The target was a bacterial CBS domain-containing protein.

Target sequence: MKVADMMTENPSTIEPNDTIGQADEIMNQEDIRQLPVVEGTELVGIITDRDIRSFLSGRLFGTPEEREKAMNTKVATVMTSKPVSLSPDDELRDALELLIEEKVGGIPVVDEEERLVGIITYVDMLRHFLERWQGE

Starting minibinder sequence: SELERAVKEFVRRVAEAIKSGASPERIQEIIREFVKRLGLSEDVEYEIEKGLAALLFEADPGDYAEISEGFYEYVLRIIERAERRAQ

Computed backbone of the complex, before any changes:
Amino acid sequence: MKVADMMTENPSTIEPNDTIGQADEIMNQEDIRQLPVVEGTELVGIITDRDIRSFLSGRLFGTPEEREKAMNTKVATVMTSKPVSLSPDDELRDALELLIEEKVGGIPVVDEEERLVGIITYVDMLRHFLERWQGE
Amino acid sequence: SELERAVKEFVRRVAEAIKSGASPERIQEIIREFVKRLGLSEDVEYEIEKGLAALLFEADPGDYAEISEGFYEYVLRIIERAERRAQ
Repeated sequence: MKVADMMTENPSTIEPNDTIGQADEIMNQEDIRQLPVVEGTELVGIITDRDIRSFLSGRLFGTPEEREKAMNTKVATVMTSKPVSLSPDDELRDALELLIEEKVGGIPVVDEEERLVGIITYVDMLRHFLERWQGE
Repeated sequence: SELERAVKEFVRRVAEAIKSGASPERIQEIIREFVKRLGLSEDVEYEIEKGLAALLFEADPGDYAEISEGFYEYVLRIIERAERRAQ
């Protein structure tokens, strides 16, 4: 089984110059916990709900203006640059091992030119394996 | 111990949910409720979910002994580790 067989194609993305408020909104609206960060089609980072929450925790007791300013922080400031990624042709076992080692719920999938083509998540894998166990 | 009993019950509940055709979302709810009951963080929830996915990938479908034994030991280790970090 390969990463391409399990990945979500054309995932929602965000850009480095977008705000963490925009990233948070997308994550809430789509019920996802991570967003690949792209410049055009090129993967340049990943940002998670935990990244945003951690950044904001040091600013919890500020004024409303300070909290609003924090939410206008650029994604580039908070994101993980040069994230670990996979190829569509990588083995599913390697993706599982990487998800266990990393503190993320999903790993971006890139082509040979480092262009984002998908994301693979442990929820997608859990769904597939449950279907196998349940005879579907 | 009380923890061991709770983990056993939890693992049994997960196995029963899998057998009954539960969705991934239902399984996640069972895990979340258990972790919340123990007062542990969302990170523990994710570790348990990833471990279940790995077990279901590696084990033969229908091998519920792996769930009652292998997953039990995995969950117990995660929780014991998390409780030490919380001290």

All structures and binding outcomes described here were predicted by computation, and none was measured.

The first mutant carried A59→P, and the predicted outcome was a large loss of affinity relative to its parent, the starting design. Binder A59, in the loop after helix 3, had packed against target W133. The mutant could not be placed reliably on the target, possibly because proline restricted the loop's shape and removed a backbone NH.

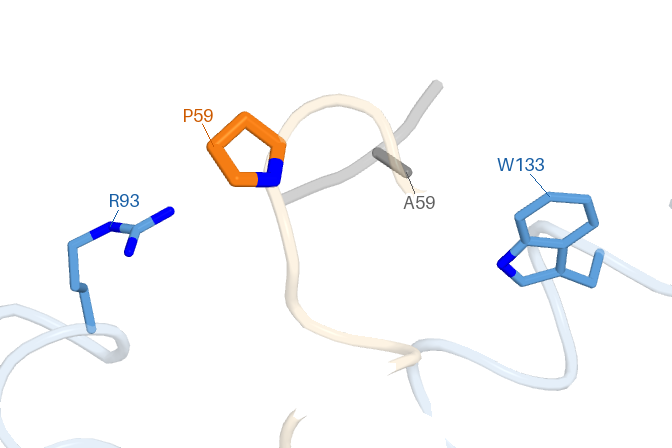
A59→P near target R93 and W133, with the old side chain in gray, the new one in orange and target residues in blue. Here and below, any dashes link polar atoms that lie close in one sampled model; the discussion ignores those that don't recur across predictions.

For E42→D + L56→F, both in helix 3, modelled binding worsened sharply. Binder E42 had formed a salt bridge with target R53, while L56 had packed against target F129, L130 and W133. No dependable complex emerged. A shorter acid might have fallen short of the arginine, or an aromatic ring might have crowded the hydrophobic patch, but the effects could not be separated.

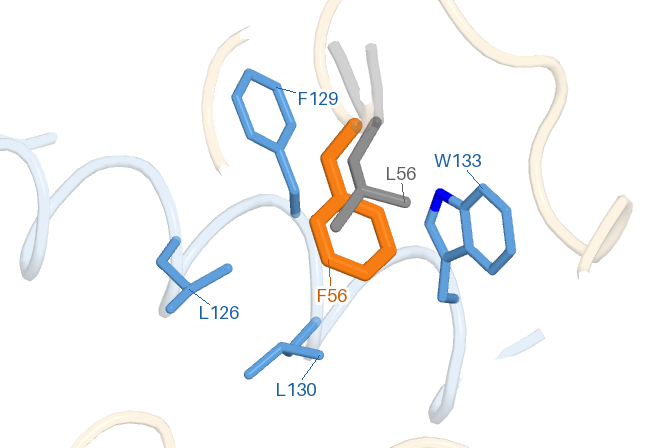
L56→F beside target L126, F129, L130 and W133.

With Y46→E, the binder was predicted to hold the target much more firmly. The helix 3 tyrosine had packed against and hydrogen-bonded to target R33. Glutamate instead formed a salt bridge with target R50, hydrogen-bonded to the G105 backbone and packed against Y122. Binder E42 also gained a salt bridge to target R33, although binder I18 lost contact with target W133. An acid probably suited this arginine-rich surface better, and the mutant became the parent.

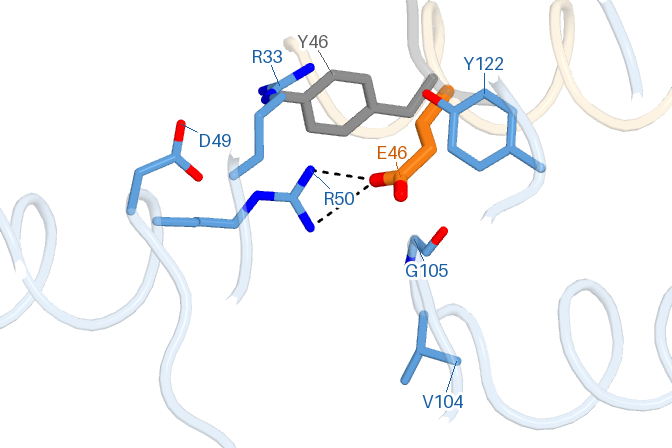
Y46→E among target R33, D49, R50, V104, G105 and Y122.

Binding was next evaluated for E58→W + D63→G, which hurt predicted affinity severely. At the end of helix 3, tryptophan replaced a salt bridge to target R93 with packing against R93 and L96. Binder loop position 63 only grazed target W133 with either residue. The missing charge pair or a more flexible loop could have been responsible.

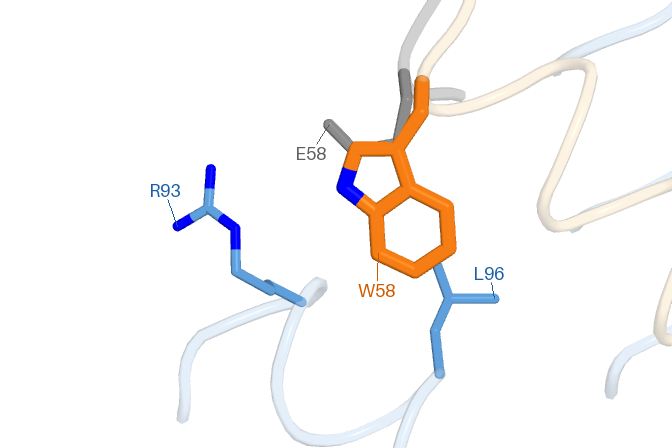
E58→W next to target R93 and L96.

In terms of computed binding, D43→E was neutral. The helix 3 aspartate had formed a salt bridge with target R50, which the longer glutamate scarcely reached. The bridge may have been dispensable because binder E46 also paired with that arginine. The parent was retained.

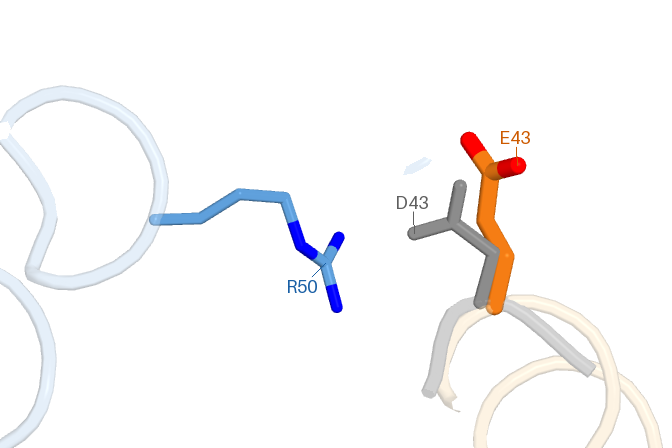
D43→E alongside target R50.

The prediction for V75→T was no appreciable change in binding. Neither residue at this helix 4 position made persistent contact with the target, which probably explained the tolerance of a polar side chain of similar size. The mutation was not kept.

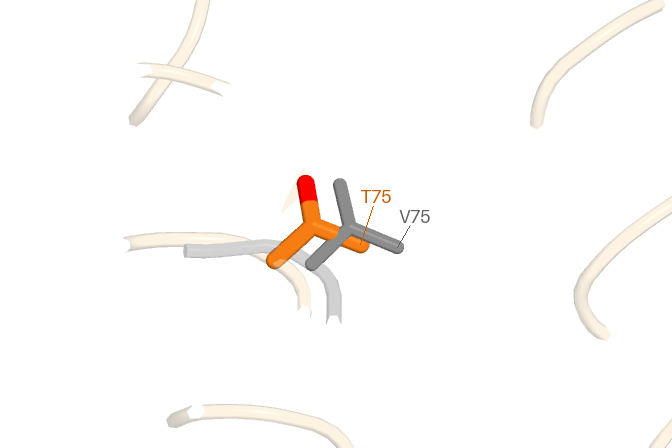
V75→T, with no target residue close enough to be drawn.

Another mutant carried A22→N, and the predicted outcome was essentially unchanged affinity. This residue, in the loop between helices 1 and 2, hydrogen-bonded to target Q134 through its backbone, which asparagine did equally. Binder L56 gained packing against target F129, but the mutant did not replace the parent.

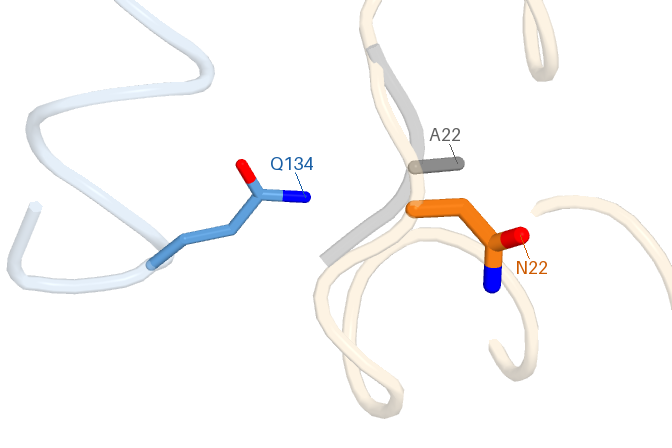
A22→N near target Q134.

For P61→A, modelled binding worsened. In the loop before helix 4, proline had packed against target R132 and W133, whereas alanine reached only W133. The ring probably supplied both contact surface and loop rigidity, and new packing of binder L56 against target F129 did not compensate.

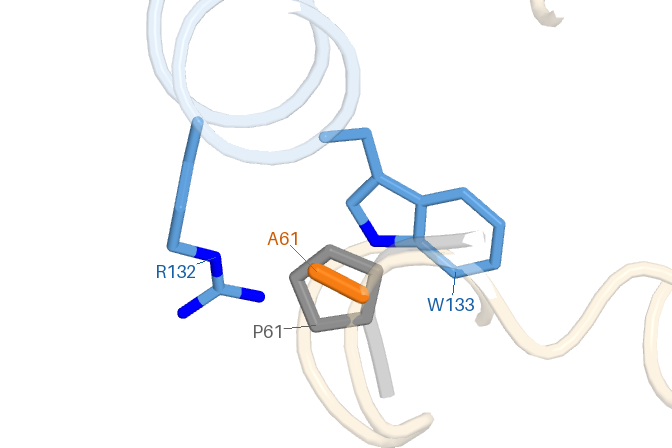
P61→A beside target R132 and W133.

With F57→L, the binder was expected to hold the target about as firmly as before. The helix 3 phenylalanine had packed against target R93, L96 and F129, and its backbone had hydrogen-bonded to R132. Leucine kept only the R93 and F129 contacts. However, binder A53 now touched target L96 and F129, and binder L56 also touched F129, suggesting that neighbours made up for the smaller side chain. The parent stayed the same.

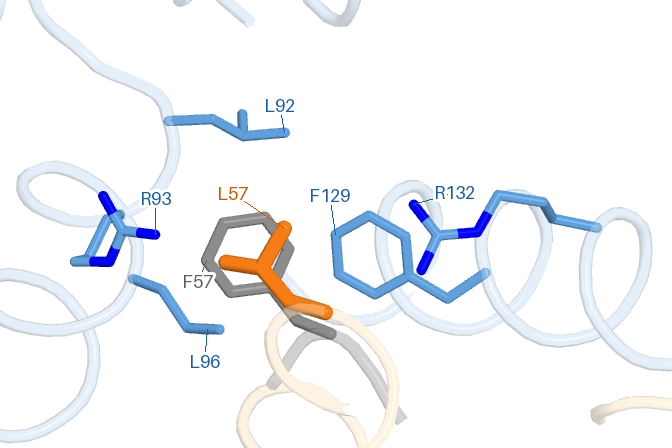
F57→L among target L92, R93, L96, F129 and R132.

Evaluation of A22→L + F57→E showed that the pair greatly reduced predicted binding. Binder L22 preserved the backbone hydrogen bond to target Q134. Binder E57 formed a salt bridge with target R93 and still touched F129, but lost the L96 contact and the bond to R132. In addition, binder P61 lost its packing on target W133, and binder R32 approached the like-charged target R33. A carboxylate in a largely hydrophobic site was a plausible cause, although neither mutation was tested alone.

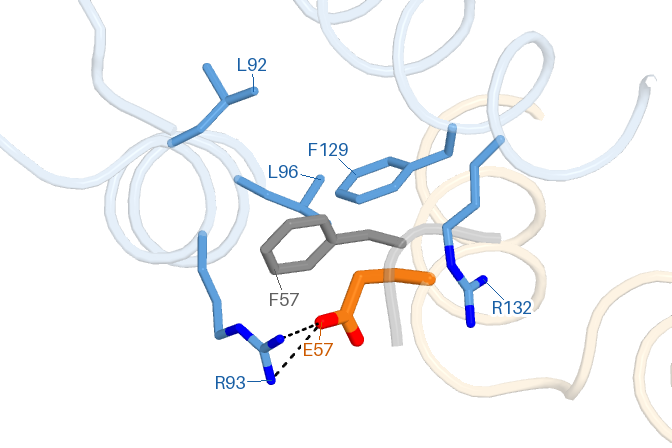
F57→E among target L92, R93, L96, F129 and R132.

As far as computed binding was concerned, L56→K was highly detrimental. In the parent, this helix 3 leucine packed against target L130 and W133, and its backbone hydrogen-bonded to R132 and W133. The mutant had no well-defined binding position, consistent with the cost of burying a charge in a nonpolar patch.

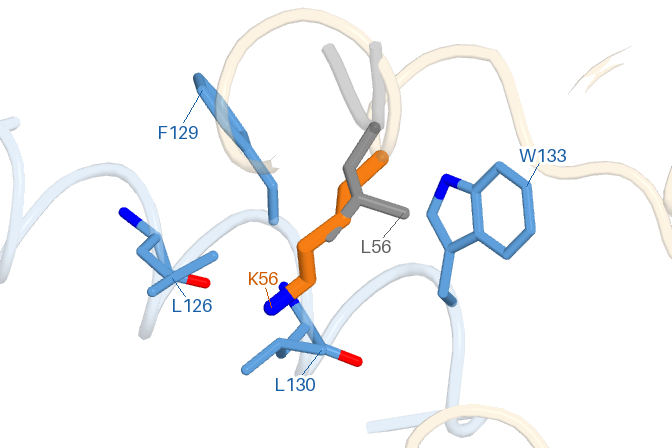
L56→K, superimposed on the parent's pose, near target L126, F129, L130 and W133.

The predicted effect of I18→Q was a large loss of binding. At this helix 1 position, glutamine still packed against target L130 but lost the backbone hydrogen bond to Q134. Binder E42 moved near the like-charged target D49, while binder E49 and L56 gained packing against target L126 and F129, respectively. These scattered changes suggested that the polar residue had shifted how the binder sat.

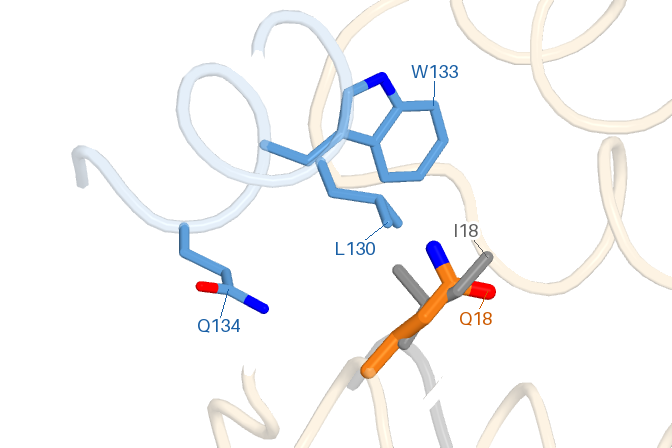
I18→Q near target L130, W133 and Q134.

The next mutant carried G62→N, for which the predicted outcome was a loss of affinity. The loop glycine had only brushed target W133, and asparagine made no lasting contact, while binder L56 gained packing against target F129. The contacts did little to explain the result, but the loop may have relied on glycine's backbone freedom.

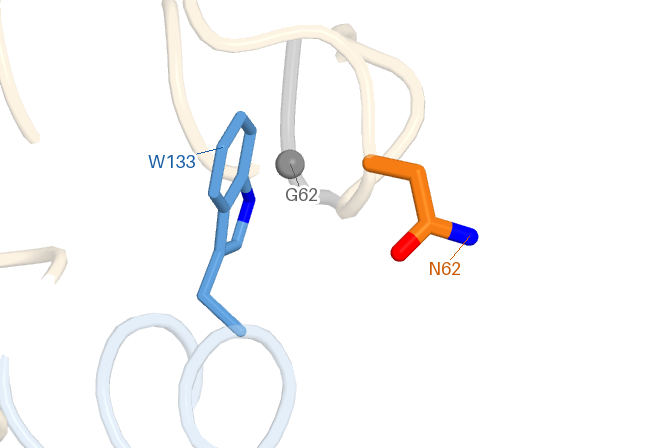
G62→N near target W133.

For E46→Y + P61→W, modelled binding deteriorated markedly, and no trustworthy complex was obtained. The mutations removed the glutamate that engaged target R50, G105 and Y122 and the proline that packed against target R132 and W133. Reverting binder position 46 alone would have restored the far less favorable starting design, so the reversion could account for a large loss, although the bulky tryptophan may have added to it.

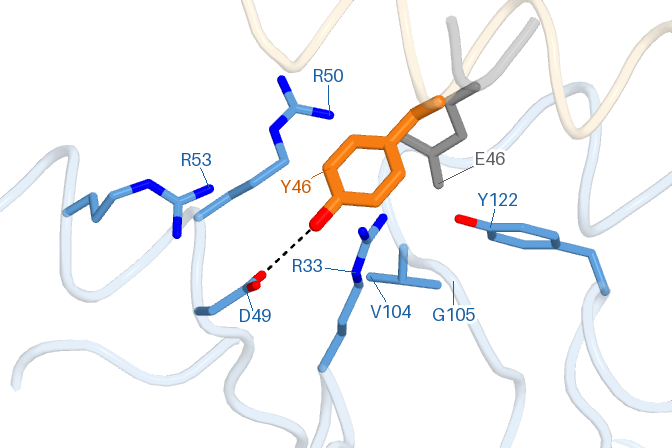
E46→Y among target R33, D49, R50, R53, V104, G105 and Y122.

With L55→I + D60→K, the binder was predicted to grip the target about as well as the parent did. In helix 3, isoleucine reduced packing against target W133 to a glancing contact. Binder loop position 60 was marginal to W133 with either charge. Both positions appeared peripheral, and neither mutation was carried forward.

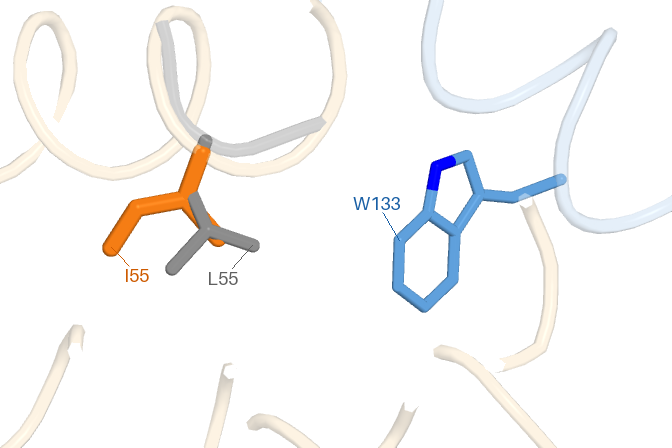
L55→I beside target W133.

Binding was then evaluated for P24→V + E47→Q, which raised predicted affinity. In helix 2, proline had packed against target R127 and L130, whereas valine packed against L126 and R127. Binder position 47, in helix 3, had no consistent target contact before or after, and binder R85 came close to the like-charged target K103. Better hydrophobic packing by valine was plausible, but removal of the charge at position 47 could also have contributed. This mutant became the parent.

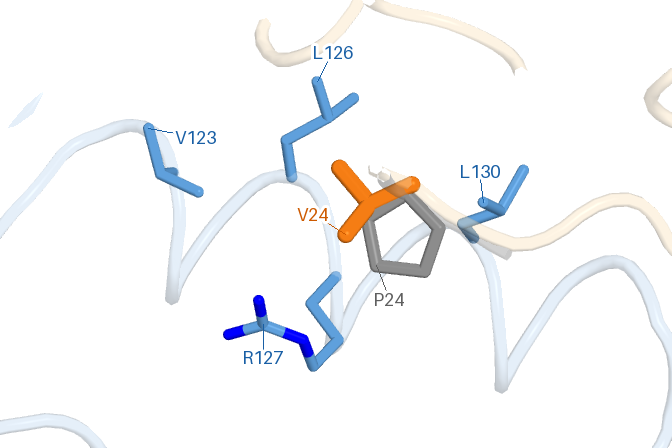
P24→V near target V123, L126, R127 and L130.

With respect to computed binding, A59→T + R85→E was neutral. Threonine preserved the loop's packing against target W133, so the earlier loss at this position probably reflected proline's backbone constraints. In helix 4, glutamate removed the like-charge pairing with target K103 but formed no stable contact of its own. The pair was not retained.

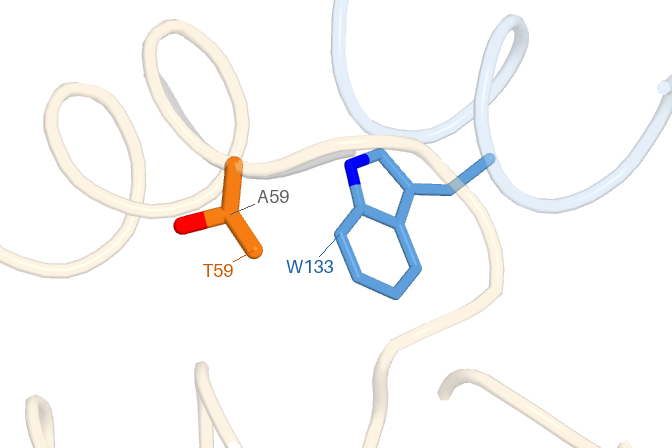
A59→T beside target W133.

The prediction for V75→T in the new parent was again no appreciable change. The helix 4 position remained out of steady contact with the target. Binder E46 recovered a hydrogen bond to the target G105 backbone, without evident benefit, and the parent was kept.

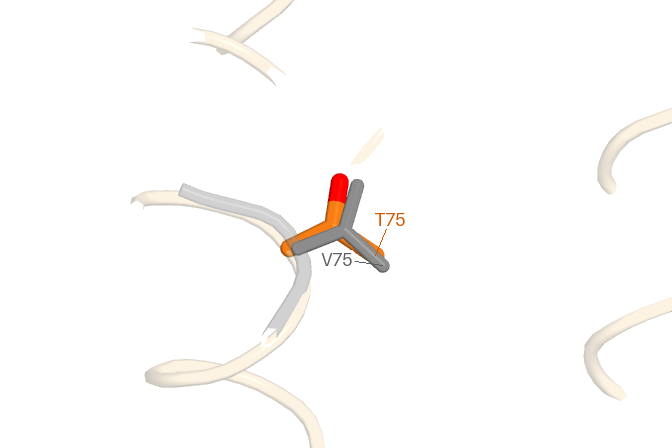
V75→T in the new parent, with no target residue near enough to be shown.

The best design overall carried P24→V + Y46→E + E47→Q. It was predicted to bind far better than the starting design, with a confidently modelled interface.

Final sequence: SELERAVKEFVRRVAEAIKSGASVERIQEIIREFVKRLGLSEDVEEQIEKGLAALLFEADPGDYAEISEGFYEYVLRIIERAERRAQ

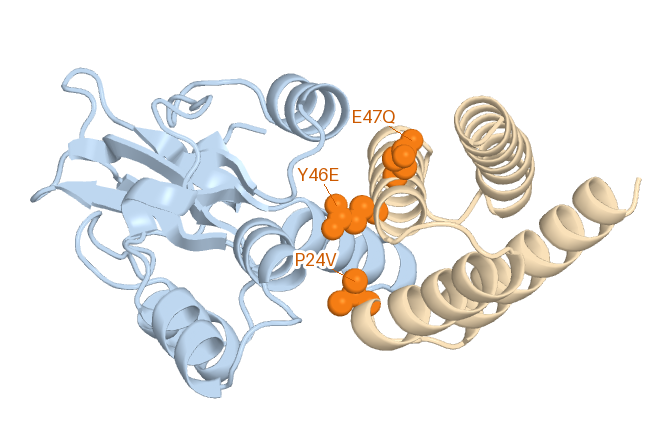
The final complex, with the target in pale blue, the binder in pale orange and side chains that differ from the starting design as orange spheres.

The predictions favored acidic binder residues opposite the target's arginines. The clearest case was binder E46, which in the final design paired with target R33 and R50. Binder E42 paired with target R33 and R53, E25 with target R127, and E58 with target R93, although these were not tested individually. Binder E49 and K50, never mutated, added hydrogen bonds to target Y122 and to the target L99 and V104 backbones, respectively.

Against the target's hydrophobic surface of L96, L126, F129, L130 and W133, the predictions favored nonpolar binder residues: isoleucine at 18, leucine at 56, phenylalanine or leucine at 57, and valine at 24, the last tested only together with Q47. The binder loop beside target W133 fared best with alanine or threonine at 59, proline at 61 and glycine at 62. The models argued against tyrosine at binder position 46, proline at 59, and polar or charged side chains at 18, 56 and probably 57.